# Side-chain replacements at the interface of a nanobody and a UPF0033 domain

The target was a UPF0033 domain-containing protein from Cyanobacteriota: MSDSPLSEHNYNNNQPFIADAHLDLRGTPCPINFVRTKLKLEQMPPNSLLEVWLDPGEPVEQVPDSLVMEGYQLESIEERQEFFSLLIRRPTSLSIMER

The starting nanobody, numbered sequentially rather than by an antibody scheme, was: QVQLVESGGGLVQAGGSLRLSCAASGRTSRIILMGWYRQAPGKQRELVAAILLSTITDYGDFVKGRFTISRGNAKNTVYLQMNSLSVEDTAVYYCAAAGHFELGPGGRFDTEFDYWGQGTQVTVSS

A model of the two together, with the target as the first chain:
């Protein structure tokens, strides 16, 4: 059986990735939620993927913006019933911007 | 569930500017992504600009720095400042919104938008 047509159909849209770690920050206010996310990402290898759960309102409105400004890659945001799930990647090139 | 109403379209001379606005109403608390698309007669609809939350943006390649998307303090409003307009910018401009976000290849936004406005006409005369 050929797999060529299936690969096109499987990637018409971005597919969810499996995260390498998870951080539940529901109930955690800004900016502590951002600081904890950044500290967790810094402990992970380059190109690692972190899933973060954030409350609606200020957390989901501010934490993704702050992470992108720091050079992390935002892969997706999905709405769950009472919160948002972020997928955020530590890029392989963070140390490059120091050079 | 979510209604989008565009305003600010009209007739403008080439080289001029317009500012489009889009107001969302209804169940808007879950909207995190808003954007602008355009469609000229006989052409396919194309991305003009999208903004995730307050500051994370993507622009169509044809924009080349001439347009700026921004979000209003009310959170349910998005603006498109259009400068240096040319005849090729003549189109119906549609507001779009979504409660989710997906990043695509090359860092482009690859989200299917859930809600669409009825559009506002922009006409650029030479």
């Amino acid at each position: 059986m050929s797999d060529s047509p299936l690969s096109e159909h499987n990637y018409n849209n971005n597919q969810p990735f499996i995260a390498d770690a998870h951080l539940d920050l529901r109930g955690t206010p800004c900016p502590i939620n951002f600081v904890r996310t950044k500290l967790k990402l810094e402990q992970m290898p380059p190109n690692s993927l972190l899933e973060v759960w954030l409350d609606p309102g200020e957390p989901v409105e501010q934490v993704p913006d702050s992470l992108v400004m720091e050079g992390y890659q935002l892969e997706s945001i999905e709405e769950r019933q009472e919160f948002f799930s972020l997928l955020i990647r530590r890029p392989t090139s963070l140390s490059i911007m120091e050079r | 569930q979510v209604q989008l109403v565009e305003s600010g379209g009209g007739l403008v001379q080439a080289g001029g500017s317009l500012r489009l606005s889009c107001a969302a109403s209804g169940r808007t608390s879950r909207i995190i992504l808003m954007g602008w698309y355009r469609q000229a007669p006989g052409k396919q609809r194309e991305l003009v600009a999208a903004i995730l939350l307050s500051t994370i943006t993507d622009y169509g390649d044809f924009v080349k720095g001439r347009f700026t998307i921004s979000r209003g303090n009310a959170k349910n409003t998005v603006y498109l400042q259009m400068n240096s307009l040319s005849v090729e910018d003549t189109a119906v401009y549609y507001c779009a919104a979504a409660g989710h976000f997906e990043l695509g290849p090359g860092g482009r936004f690859d989200t299917e938008f859930d809600y669409w406005g009825q559009g506002t006409q922009v006409t650029v005369s030479s």

All structures and effects on binding described here came from computational prediction, and none was measured in a laboratory.

## Loop contacts with the target's strand and helix

The first candidate, R30S+I56H, had much lower predicted affinity than the starting nanobody. Arg30 in CDR1 had formed a salt bridge with target Glu79, while Ile56 in CDR2 had rested against the target's helical residues Asp65 and Val68. The candidate could not be placed reliably, and the two replacements could not be judged separately. The starting sequence remained the working design.

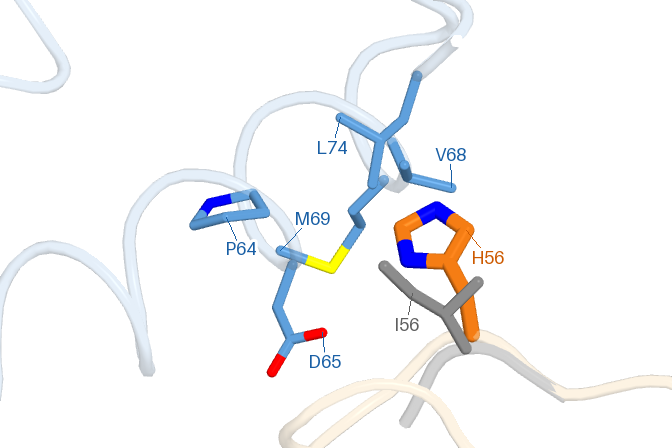
I56H is overlaid on the earlier pose near target Asp65 and Val68, with the old side chain gray, the new one orange and target residues blue. The close-ups each come from a single predicted structure, whose polar contacts are dashed; the discussion ignores those that don't recur across predictions.

L103H, in CDR3, made predicted binding much weaker and was discarded. Leu103 had lain against target Gln73 and Glu75, sharing a backbone hydrogen bond with the latter. No dependable complex emerged with histidine, whose rigid, polar ring may have fitted poorly beside this strand.

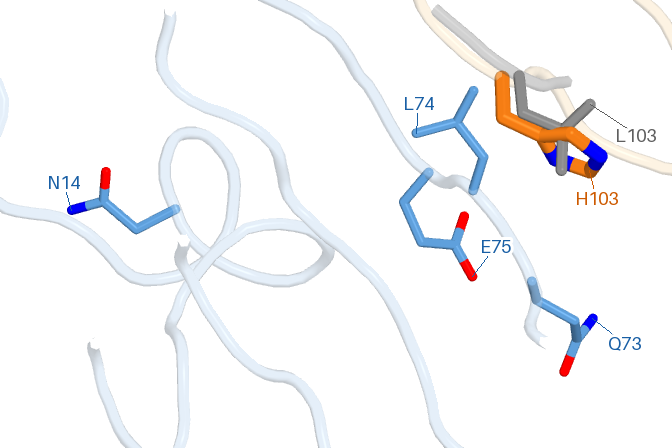
L103H is shown with target Gln73, Leu74 and Glu75.

With R30L, predicted affinity was lower, so arginine stayed. Leucine still touched target Glu79 but could not form the salt bridge, suggesting that the positive charge contributed something that packing alone did not.

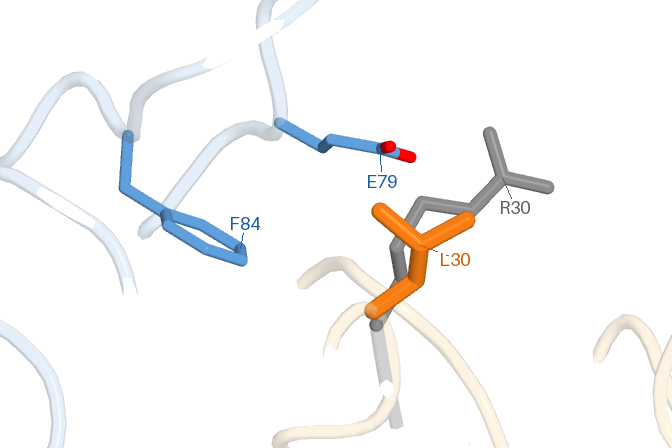
R30L is shown with target Glu79 and Phe84.

The CDR3 pair G99E+G104P gave much weaker predicted binding and was rejected. Gly99 had grazed target Glu79 and Phe84, and Gly104 had grazed target Asn14, whereas the candidate had no reliable placement. The new glutamate may have repelled target Glu79, or proline may have restricted a loop conformation that glycine allowed.

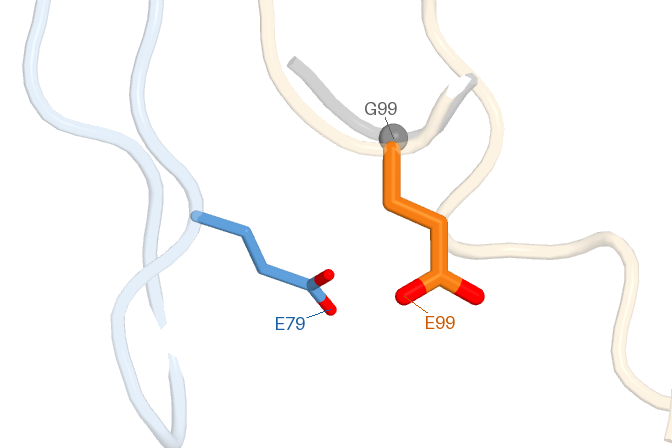
G99E is overlaid on the earlier pose beside target Glu79.

## CDR2 and target Asp65

T55H+G104N lowered predicted affinity and was not kept. In CDR2, His55 lay against target Asp65 and Met69 but lacked the hydrogen bond that Thr55 had made to that aspartate, although binder Ser54 gained one. Asn104 made no consistent contact. Losing the threonine hydroxyl was a plausible cause, but so was losing the flexible glycine.

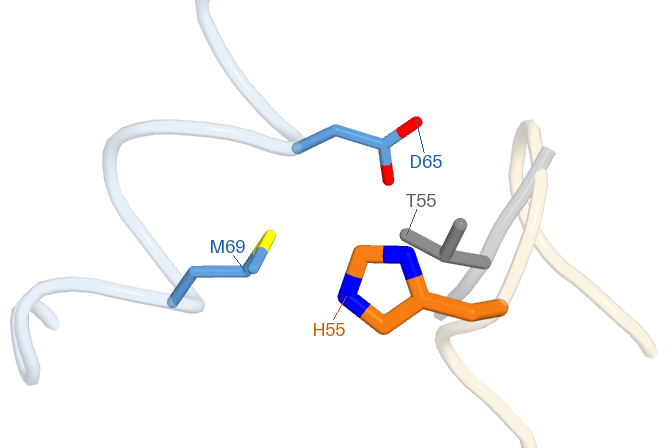
T55H is shown with target Asp65 and Met69.

S54R raised predicted affinity and became the working design. Like the serine before it, Arg54 only brushed target Asp65. Elsewhere, binder Arg30 gained contact with target Pro56, and binder Ile56 lost contact with target Asp65. These contacts offered no clear explanation, though added positive charge may have suited the acidic surface.

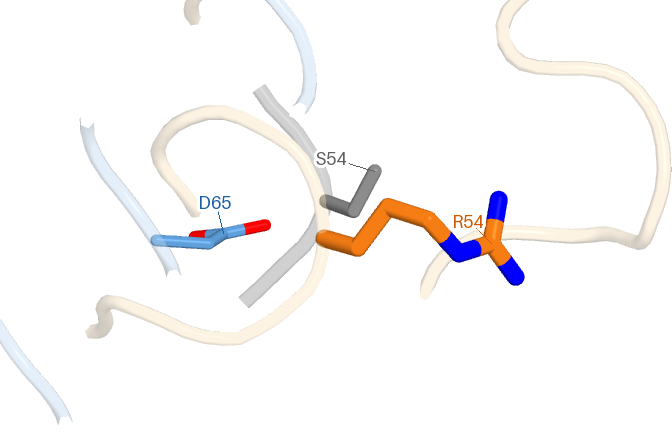
S54R is shown with target Asp65.

For T55G+H100K, predicted binding was weaker than for the new working design, and the pair was dropped. Glycine removed the hydrogen bond to target Asp65, while Lys100 in CDR3, like histidine, scarcely reached target Ile77. New contacts of binder Ile56 with target Asp65 and binder Leu103 with target Leu74 evidently did not compensate.

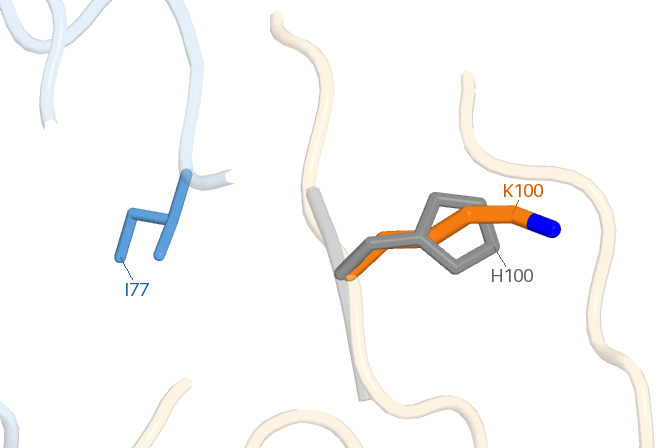
H100K is shown with target Ile77.

## The CDR3 strand pairing and the CDR2 flank

E102S left predicted affinity about the same and was not adopted. Both glutamate and serine at this CDR3 position only skimmed target Glu75 and Ser76, so removing the negative charge created no new interaction.

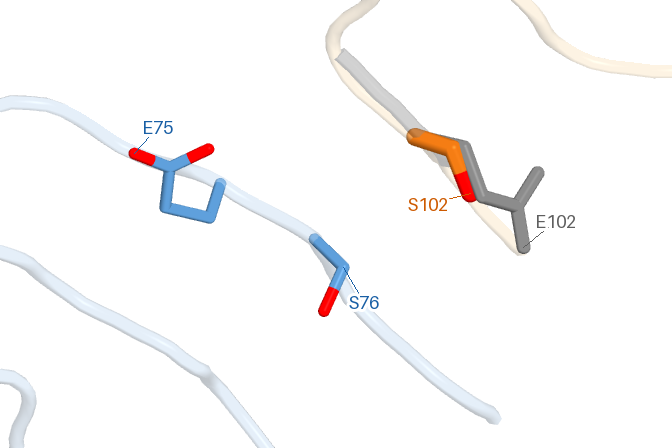
E102S is shown with target Glu75 and Ser76.

Predicted binding was weaker with L103V, and leucine was retained. Valine preserved the backbone hydrogen bond and packing with target Glu75 but no longer reached target Gln73. Its shorter side chain, branched close to the backbone, may have fitted this site less well.

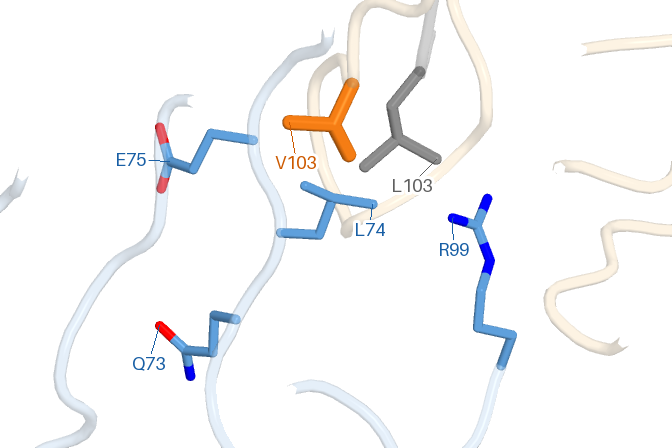
L103V is shown with the target's Gln73, Leu74, Glu75 and Arg99.

L103D gave much lower predicted affinity and was discarded. Where leucine had paired with the target strand, the aspartate candidate could not be positioned with confidence. Repulsion between its carboxylate and target Glu75 was a likely reason.

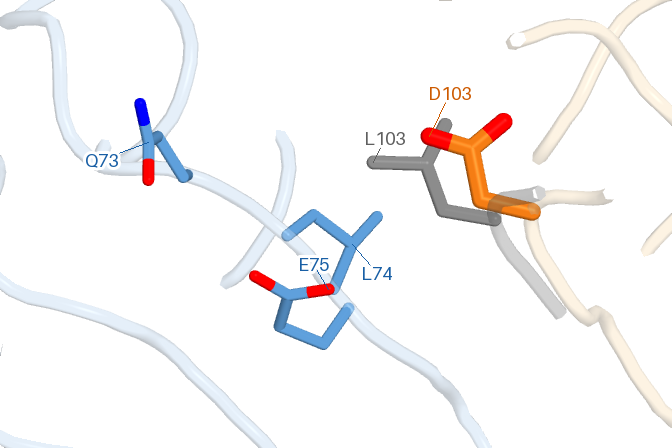
L103D is shown with target Gln73, Leu74 and Glu75.

T55N+F109Q weakened predicted binding and was set aside. Although asparagine can donate hydrogen bonds, Asn55 did not reproduce the one from threonine to target Asp65, and binder Arg30 lost contact with target Pro56. CDR3 position 109 had no stable contact before or after. This pointed toward position 55, without excluding an effect of F109Q on loop shape.

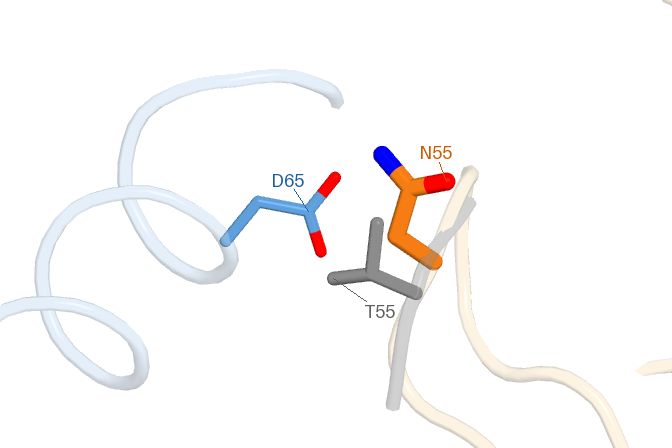
T55N is shown with target Asp65.

With F101Y+L103Y, predicted affinity was much lower, and neither replacement was kept. Tyr101 and Tyr103 retained the backbone hydrogen bonds to target Ile77 and Glu75, respectively, and the packing along that strand. Binder Arg30, however, lost contact with target Pro56 and Phe84. The local contacts did not explain so large a decline.

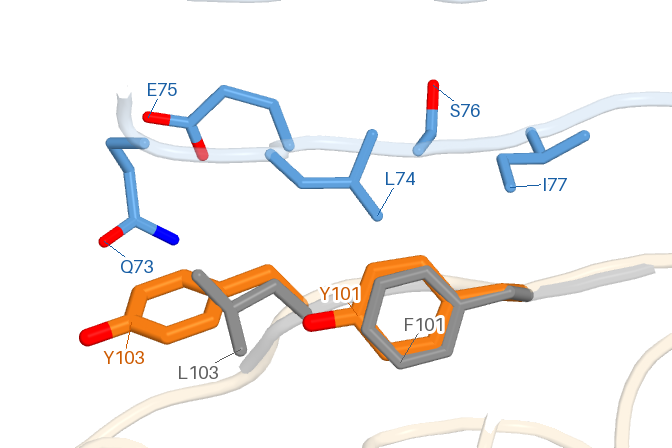
F101Y+L103Y is shown with target residues Gln73 to Ile77.

## CDR2 and CDR3 across the target's acidic face

L53D+G99A produced little change in predicted binding, so the working design stood. Leu53 in CDR2 had touched target Pro64. In a shifted pose, Asp53 also met target Glu61 and Asp65, close to the latter's like charge, and Ala99 rested against target Glu79. Binder Ile32 reached target Val60, while binder Arg54 and Thr55 gained backbone hydrogen bonds to target Asp65, perhaps offsetting the repulsion.

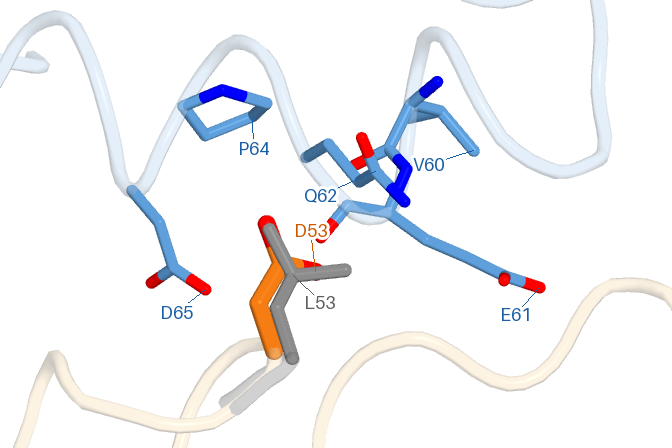
L53D is shown with target Glu61, Pro64 and Asp65.

R54Y+L103I had lower predicted affinity and was rejected. Tyr54 gained a backbone hydrogen bond to target Asp65 but lacked arginine's charge. Ile103, branched like valine, kept its bond and packing with target Glu75 and lost target Gln73. Either replacement could have been responsible.

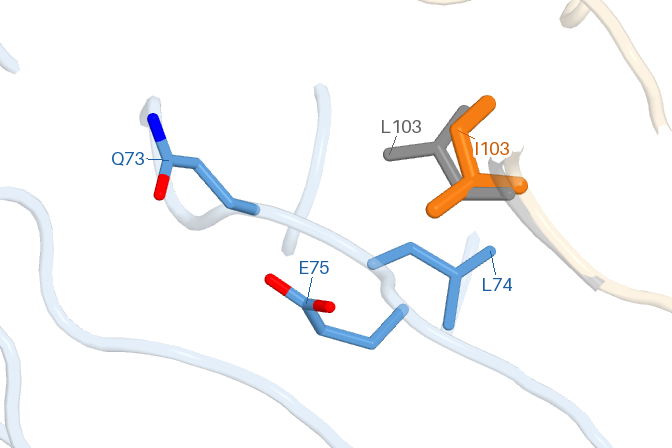
L103I is shown with target Gln73, Leu74 and Glu75.

G99R+L103G had higher predicted affinity and became the working design, with S54R retained. Arg99 formed a salt bridge with target Glu79, which glycine had hardly reached. Gly103 gave up leucine's packing but kept the backbone bond to target Glu75. Binder Glu102 now lay near the like-charged target Glu78, and binder Arg30 lost target Pro56. The salt bridge may have outweighed these costs, although neither replacement was tested alone.

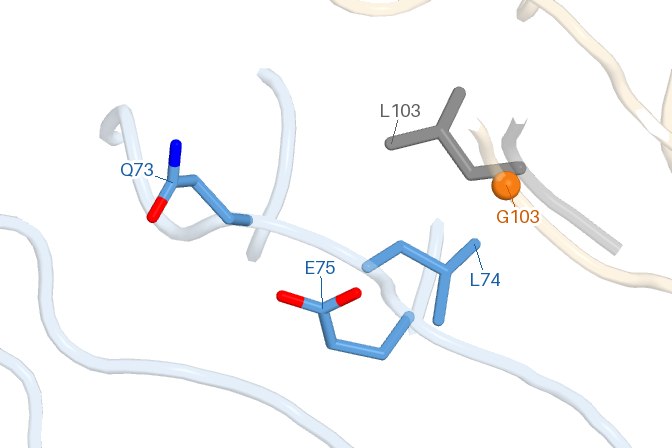
L103G is shown with target Gln73, Leu74 and Glu75.

L53G+E102R made predicted binding stronger and was carried forward. Arg102 turned the like-charge encounter with target Glu78 into a salt bridge. Gly53 gave up contact with target Pro64, while binder Ile32 reached target Val60, binder Leu52 reached target Leu74, and binder Arg54 gained a backbone hydrogen bond to target Asp65. Both charge reversal and a closer seating of CDR2 may have contributed.

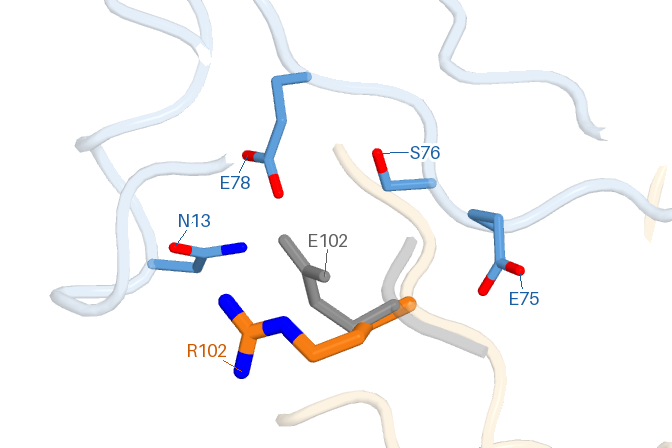
E102R is shown with target Glu75, Ser76 and Glu78.

## The interface as a whole

The best design was L53G+S54R+G99R+E102R+L103G, with much higher predicted affinity than the starting nanobody and a confidently modelled interface. Its sequence was: QVQLVESGGGLVQAGGSLRLSCAASGRTSRIILMGWYRQAPGKQRELVAAILGRTITDYGDFVKGRFTISRGNAKNTVYLQMNSLSVEDTAVYYCAAARHFRGGPGGRFDTEFDYWGQGTQVTVSS

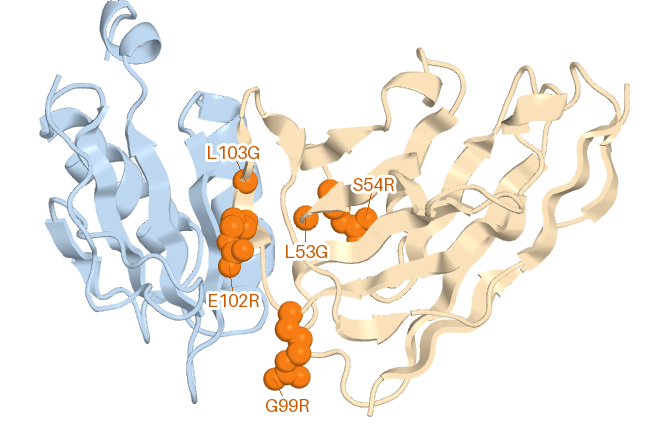
The final complex is shown with the target pale blue, the binder pale orange and side chains that differ from the start as orange spheres.

The predictions favored positive side chains that could reach the target's glutamates: binder Arg30 and Arg99 at Glu79, Arg102 at Glu78, and framework Lys75 at Glu61. Arginine was also favored at binder position 54, even without a salt bridge. The binder's Ile32, Leu52, Ile56 and Phe101 supplied hydrophobic packing against target Val60, Pro64, Val68, Leu74, Ile77 and Phe84. Backbone hydrogen bonds from binder positions 101 and 103 held the target strand, and binder Thr55 bonded to target Asp65. Glycine was accommodated at binder positions 53 and 103, in each case alongside a new arginine.

The predictions disfavored exchanging binder Arg30 for an uncharged residue and placing histidine, aspartate or valine at position 103. Less certainly, because these came in pairs, they also disfavored replacing binder Thr55, placing glutamate at 99, altering Gly104, and introducing tyrosines at 101 and 103.